The target is an AlpA family transcriptional regulator from Betaproteobacteria: MSKGIFIPATLPLTGKSRWSTIQKYSPVSRETFRKLSLKGRAPRPERMGIRCTYYDNQELHRWLKDPANYQSN

Our starting nanobody, numbered sequentially along its chain: QVQLQESGGGLVQAGDSLRLSCTTSGSVTSSDPLGWFRQAPGEEREFGASILGSGITNYADSVKGRFTISRDNAKNTVYLQMNSLKAEDTAVYYCAALVLEDGEDLRLSRYWGQGTQVTVSS

Every structure and binding change here is a computer prediction, not a laboratory measurement.

We begin with G35V/N58Q. The binder's Gly35, in CDR1, has no stable contact, while Asn58, in CDR2, rests against target Pro8. The predicted effect is improved target engagement. Gln58 keeps Pro8 and Val35 reaches target Phe6, perhaps burying more hydrophobic surface, though either substitution could be responsible. Both carry forward.

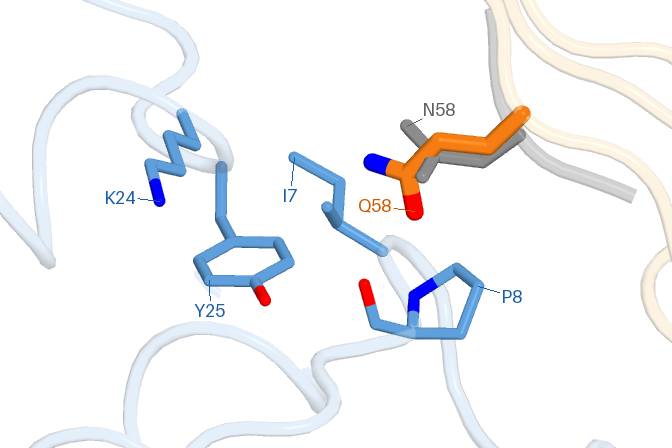
N58Q near target Pro8 and Tyr25, with the old side chain gray, the new one orange and target residues blue. Dashes in these pictures mark polar contacts in a single prediction; a bond that most other predictions lack is treated as absent in the text.

Next comes Q58Y/R107W. Binder Gln58 touches target Pro8, and Arg107, in CDR3, lies against the similarly charged target Arg41. Predicted affinity falls far below the best design so far. No reliable pose emerges, so contacts cannot tell us why.

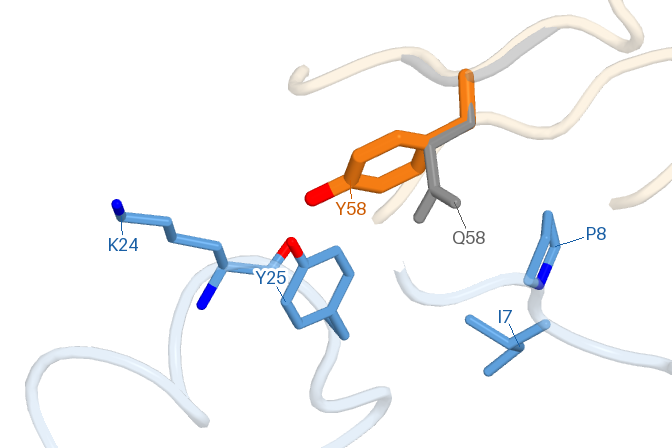
Q58Y laid onto the earlier design's pose, near target Pro8 and Tyr25.

Q58W/R107K replaces those same neighbors of target Pro8 and Arg41. Built from the best design so far, it is predicted to be much the weaker binder. Lys107 stays against Arg41, while Trp58 spreads over target Phe6, Pro8 and Tyr25. The pose shifts and binder Val35, Phe37 and Phe47 lose contacts, suggesting that the bulky ring displaces them.

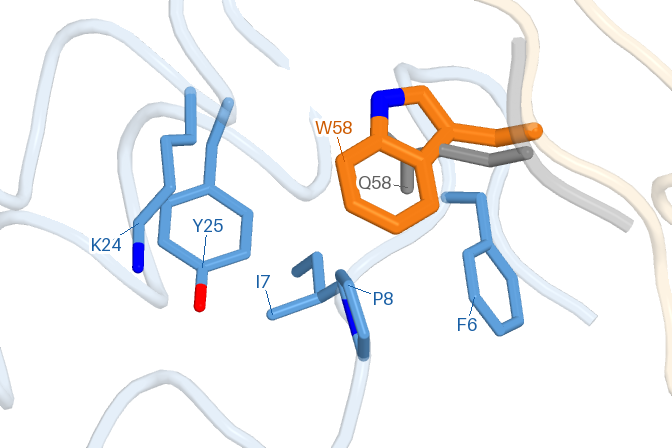
Q58W beside target Phe6, Pro8 and Tyr25.

In P33T/I56R/D105E, the outgoing proline touches target Pro27, the isoleucine touches Lys24, and the aspartate forms salt bridges with Lys39 and Arg41. Modelled engagement is sharply reduced. Thr33 hydrogen-bonds to Pro27's backbone, Arg56 meets target Gln23, and Glu105 bridges only Arg41. The pose moves, and the framework's lost contacts with target Phe6 and Pro8 may outweigh the gains.

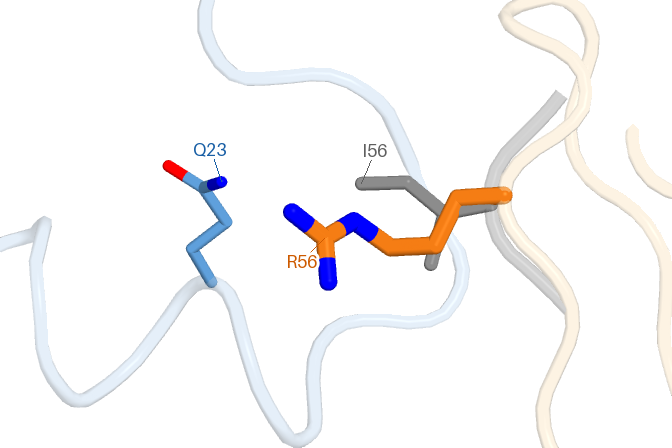
I56R near target Gln23, with the old binder laid onto the new pose.

P33T/D105E/R110Q repeats two of those substitutions and replaces CDR3's Arg110, which touches target Phe6 and pairs with Asp66. Predicted affinity improves, and all three carry forward. Thr33 again bonds to Pro27's backbone, and Glu105 pairs with Arg41. Gln110 hydrogen-bonds to the backbone of target Ile5 and nestles against Ile5 and Ala68. Its neutral amide may help secure the target's N-terminal stretch, though its contribution is not isolated.

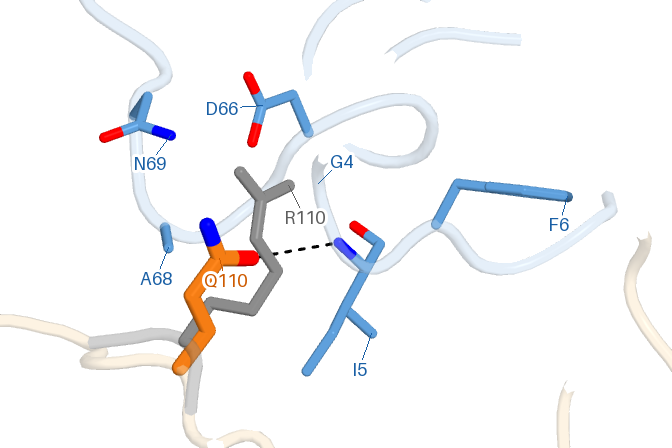
R110Q among target Ile5, Phe6, Asp66 and Ala68.

Now take T33I/Q58V/Q110V. The outgoing side chains hydrogen-bond to the target backbone at Pro27, Pro8 and Ile5, respectively. This candidate is expected to bind far more weakly than the best design so far. Its placement is uncertain, but none of the new side chains can make a hydrogen bond, which is a plausible cause.

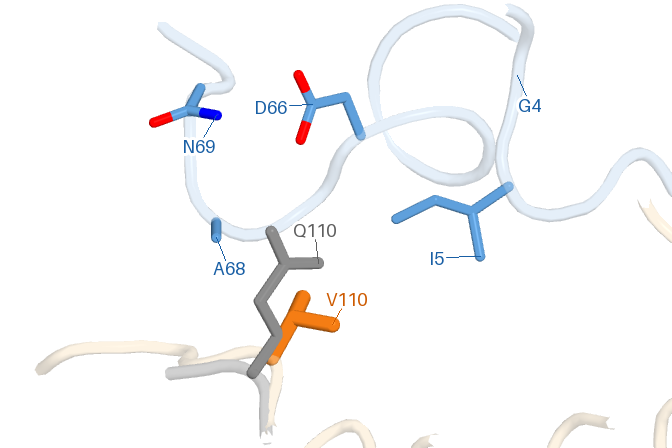
Q110V near target Ile5 and Ala68.

A96H/L98D changes CDR3, where Ala96 touches target Ile5, and Leu98 sits among target Ile5, Ile7, Pro27 and Pro67. The computed effect is a steep drop in engagement, with no dependable pose. Burying a charged aspartate and a larger, polar histidine in this oily patch would probably be costly.

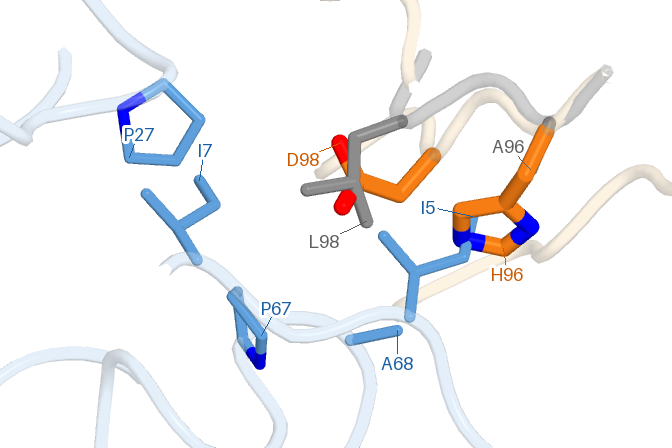
A96H/L98D laid onto the earlier design's pose, near target Ile5, Ile7, Pro27 and Pro67.

With A96L/A97G/L108V we stay in CDR3. Ala96 contacts target Ile5, Ala97 grazes it, and Leu108 lies against target Val28, Leu36 and Pro67. Predicted affinity is greatly reduced. Without a trustworthy pose, we can only suspect crowding at 96, a looser backbone at 97 or insufficient reach at 108.

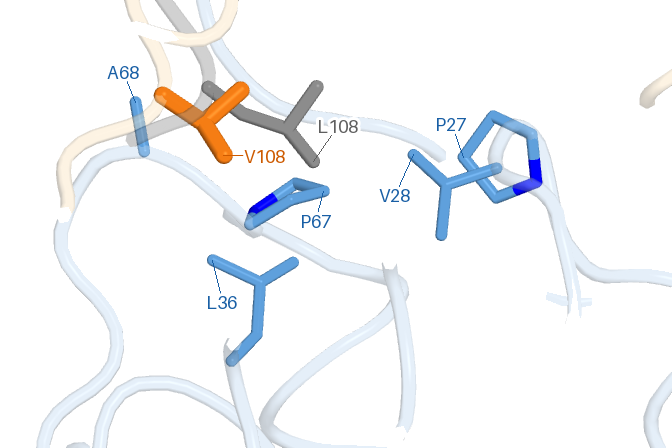
L108V near target Val28, Leu36 and Pro67.

In L100I/L106I/S109E, binder Leu100 starts against target Thr32, Leu106 lies along target Lys35, Leu36 and Lys39, and Ser109 has no regular partner. The candidate is predicted to be neither clearly stronger nor weaker, and is not kept. Ile100 adds target Val28, Ile106 gives up Lys39, and Glu109 just brushes target Ala68. These small changes may cancel.

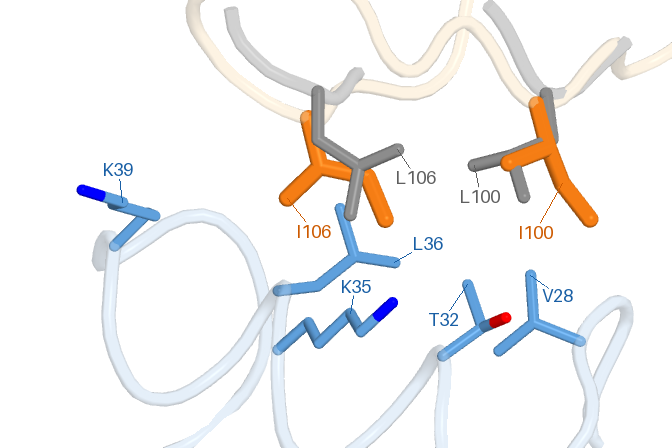
L100I/L106I beside target Val28, Thr32, Lys35, Leu36 and Lys39.

Q58N/E105D/Q110R restores three starting residues. The outgoing glutamines bond to the backbone of target Pro8 and Ile5, and the glutamate pairs with Arg41. Modelled engagement drops substantially. Asn58 bonds to target Lys24's backbone instead, and salt bridges to target Lys39 and Asp66 return. But binder Thr33 loses its hydrogen bond, and Ala96 and Leu98 leave Ile5, which apparently matters more than the recovered charge pairs.

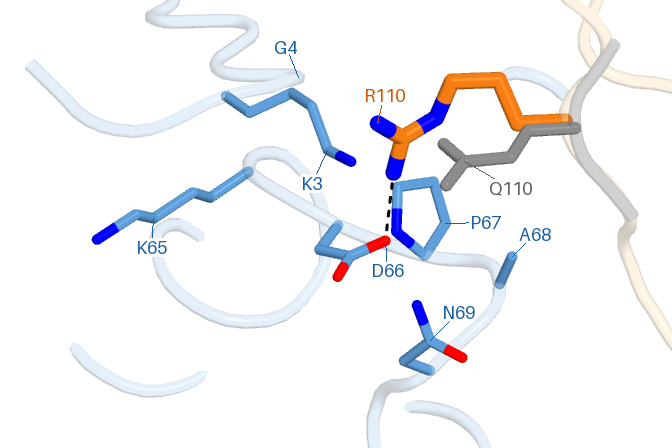
Q110R near target Asp66 and Ala68.

A97L/E105Q/Q110M replaces the alanine grazing target Ile5, the glutamate paired with Arg41, and the glutamine bonded to Ile5's backbone. Computed affinity is much lower. In a shifted pose, Leu97 finds no lasting contact, Gln105 only skims Arg41, and Met110 skims target Pro67 and Ala68. Losing the salt bridge and hydrogen bond together probably loosens the interface.

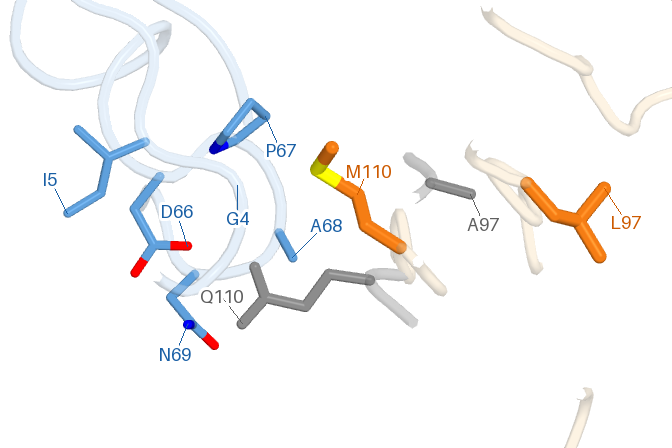
A97L/Q110M near target Ile5, Pro67 and Ala68.

V35A/L52G trims binder Val35, lightly touching target Ile5, and CDR2's Leu52, which rests on target Tyr25 and Ser26. Against the best design so far, this is predicted to be a far weaker binder. No pose is convincing; lost packing or a floppier CDR2 might be responsible.

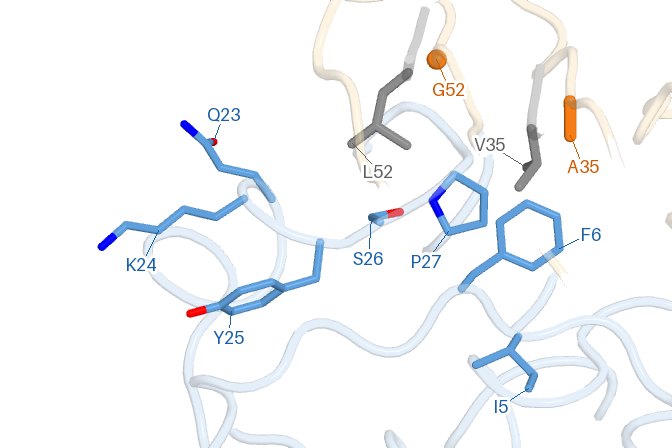
V35A/L52G near target Ile5, Tyr25 and Ser26.

For T33I/I56G/E105D, recall that binder Thr33 bonds to target Pro27 and Glu105 pairs with target Arg41, while Ile56 merely brushes target Gln23 and Lys24. The predicted effect is a large loss of engagement. Ile33 touches Pro27 without the bond, Gly56 has no stable contact, and Asp105 keeps Arg41. Despite gains elsewhere, binder Leu52 loses its packing and Gln58 its backbone bond, so a loosened CDR2 may contribute.

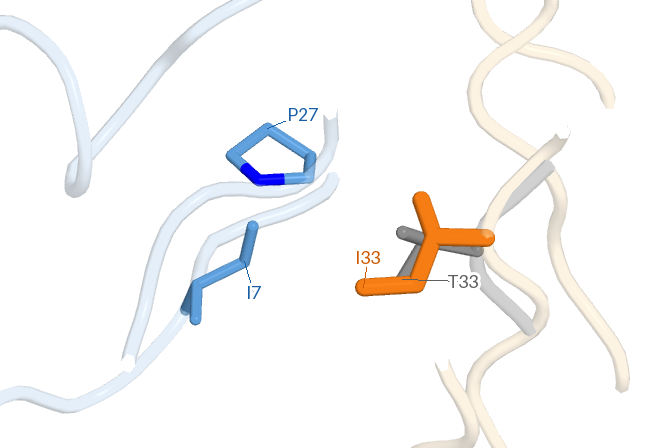
T33I beside target Ile7 and Pro27.

L98M/R107N alters the leucine amid target Ile5, Ile7, Pro27 and Pro67, and the arginine near target Arg41. Expected affinity falls steeply, and there is no reliable pose to explain it. Methionine may fit the patch poorly, or the binder's arginine may be useful despite its charge.

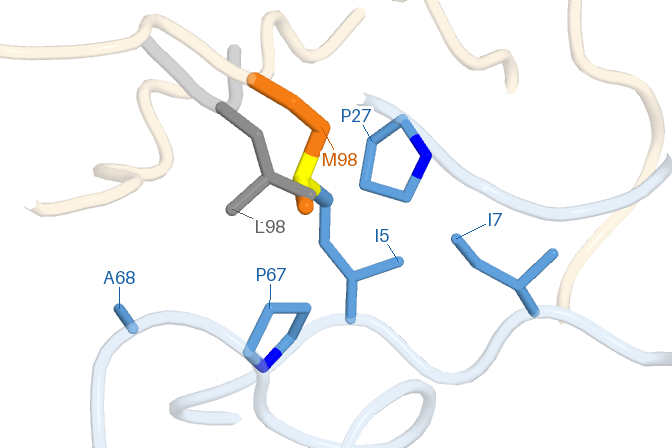
L98M among target Ile5, Ile7, Pro27 and Pro67.

In L52T/I56R/L106Y, the outgoing Leu52 touches target Tyr25 and Ser26, Ile56 grazes target Gln23 and Lys24, and Leu106 lines the target helix at Lys35, Leu36 and Lys39. This candidate is predicted to be the stronger binder, and all three substitutions carry forward. Thr52 makes only glancing contact, but Arg56 hydrogen-bonds to the backbone of Gln23, Lys24 and Ser26, while Tyr106 extends the helix contact to Thr32. Arginine suits backbone carbonyls and tyrosine offers a broad face, so either may help. I56R also appeared in a much poorer candidate, so its value may depend on context.

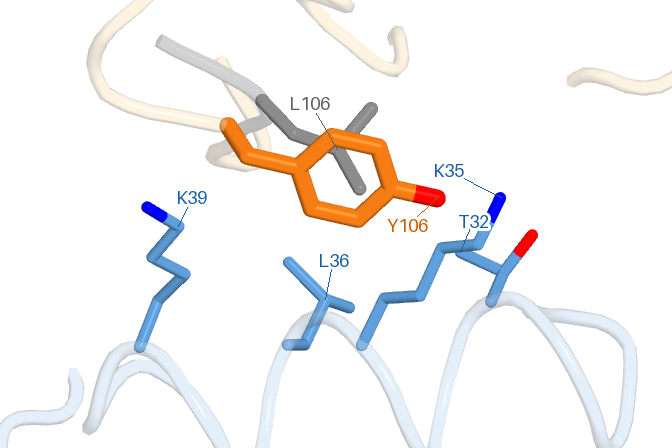
L106Y against target Thr32, Lys35, Leu36 and Lys39.

E104W/Y106W/R107Y changes that tyrosine along with binder Glu104, which grazes target Lys39, and Arg107, which now touches target Arg41 and bonds to Ala68's backbone. Modelled engagement is far below the best design so far. Trp104 adds little, Trp106 loses Thr32 and Leu36, and Tyr107 retains only Arg41. Binder Gln58 also loses its backbone bond. The larger rings may simply fit less well.

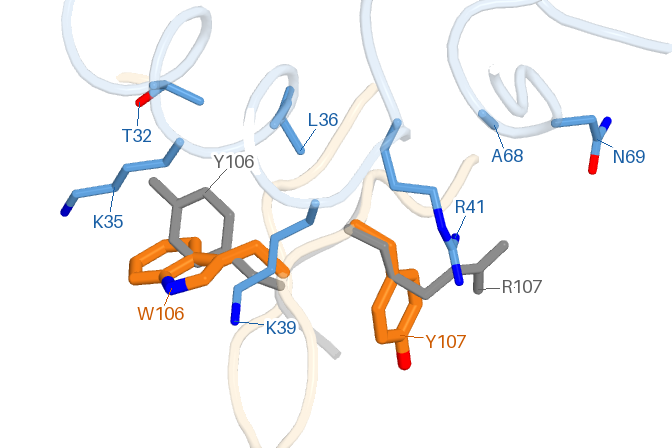
Y106W/R107Y near target Lys35, Lys39, Arg41 and Ala68.

R56G/Q58N/Y106G replaces the arginine bonded to the target backbone around Lys24, the glutamine bonded to Pro8, and the tyrosine on the helix. Predicted affinity is drastically reduced, and the pose is unresolved. Glycine offers no side chain to replace those contacts, and asparagine's shorter reach may add to the loss.

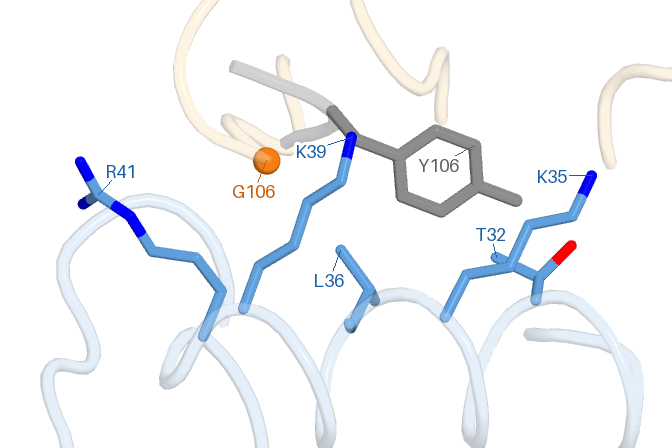
Y106G near target Thr32, Lys35, Leu36 and Lys39.

In T33Y/V35G/A97D, the outgoing threonine bonds to target Pro27, the valine skims Ile5 and Ile7, and the alanine skims Ile5. The candidate is computed to be much the weaker binder. Tyr33 trades Pro27 for contact with target Val28 and hydrogen bonds to Ser29 and Thr32. Gly35 and Asp97 find no steady partners, and binder Leu108 loses target Pro67. A cavity and a new charge could also disturb the nanobody's own packing.

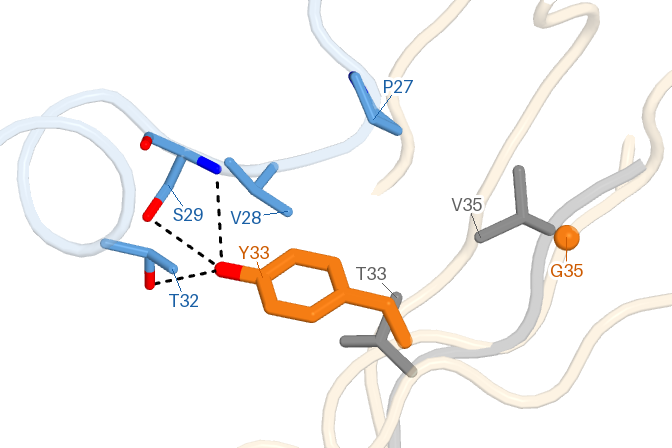
T33Y/V35G near target Pro27, Val28, Ser29 and Thr32, with the old binder laid onto the new pose.

The best design overall therefore carries P33T/G35V/L52T/I56R/N58Q/D105E/L106Y/R110Q. Its interface is confidently modelled, and it is predicted to bind far better than the start.

Here is its sequence: QVQLQESGGGLVQAGDSLRLSCTTSGSVTSSDTLVWFRQAPGEEREFGASITGSGRTQYADSVKGRFTISRDNAKNTVYLQMNSLKAEDTAVYYCAALVLEDGEEYRLSQYWGQGTQVTVSS

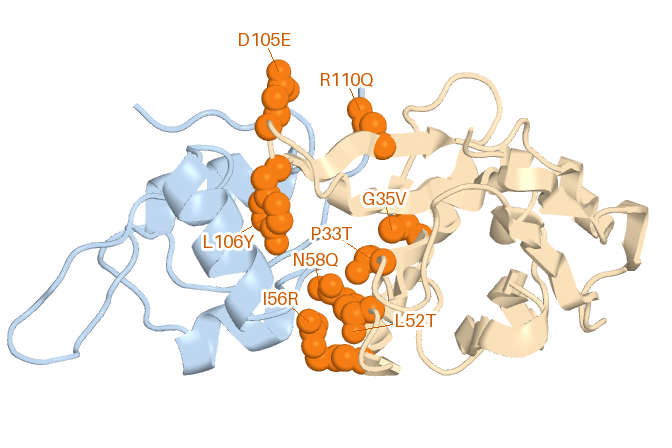
The final complex, with the target pale blue, the binder pale orange and side chains that differ from the start as orange spheres.

So what does this target want? The predictions favor a hydrophobic center: binder Phe37, Phe47, Ala96 and Trp112 against the target's N-terminal stretch, with Leu98 and Leu108 reaching the patch around target Pro27, Val28 and Pro67. Around it, they favor side chains that hydrogen-bond to the target backbone, namely threonine at binder position 33, arginine at 56 and glutamine at 58 and 110. Binder Leu100 and Tyr106 cover the helix, an acid at 105 meets target Arg41, and Arg107 is tolerated beside it.

They disfavor candidates with charge in the hydrophobic center, nonpolar replacements for the backbone-bonding residues, aromatic rings at 58, or glycine in place of contacting side chains. Because the substitutions always came in groups, these preferences are firmer for the combinations than for any single residue.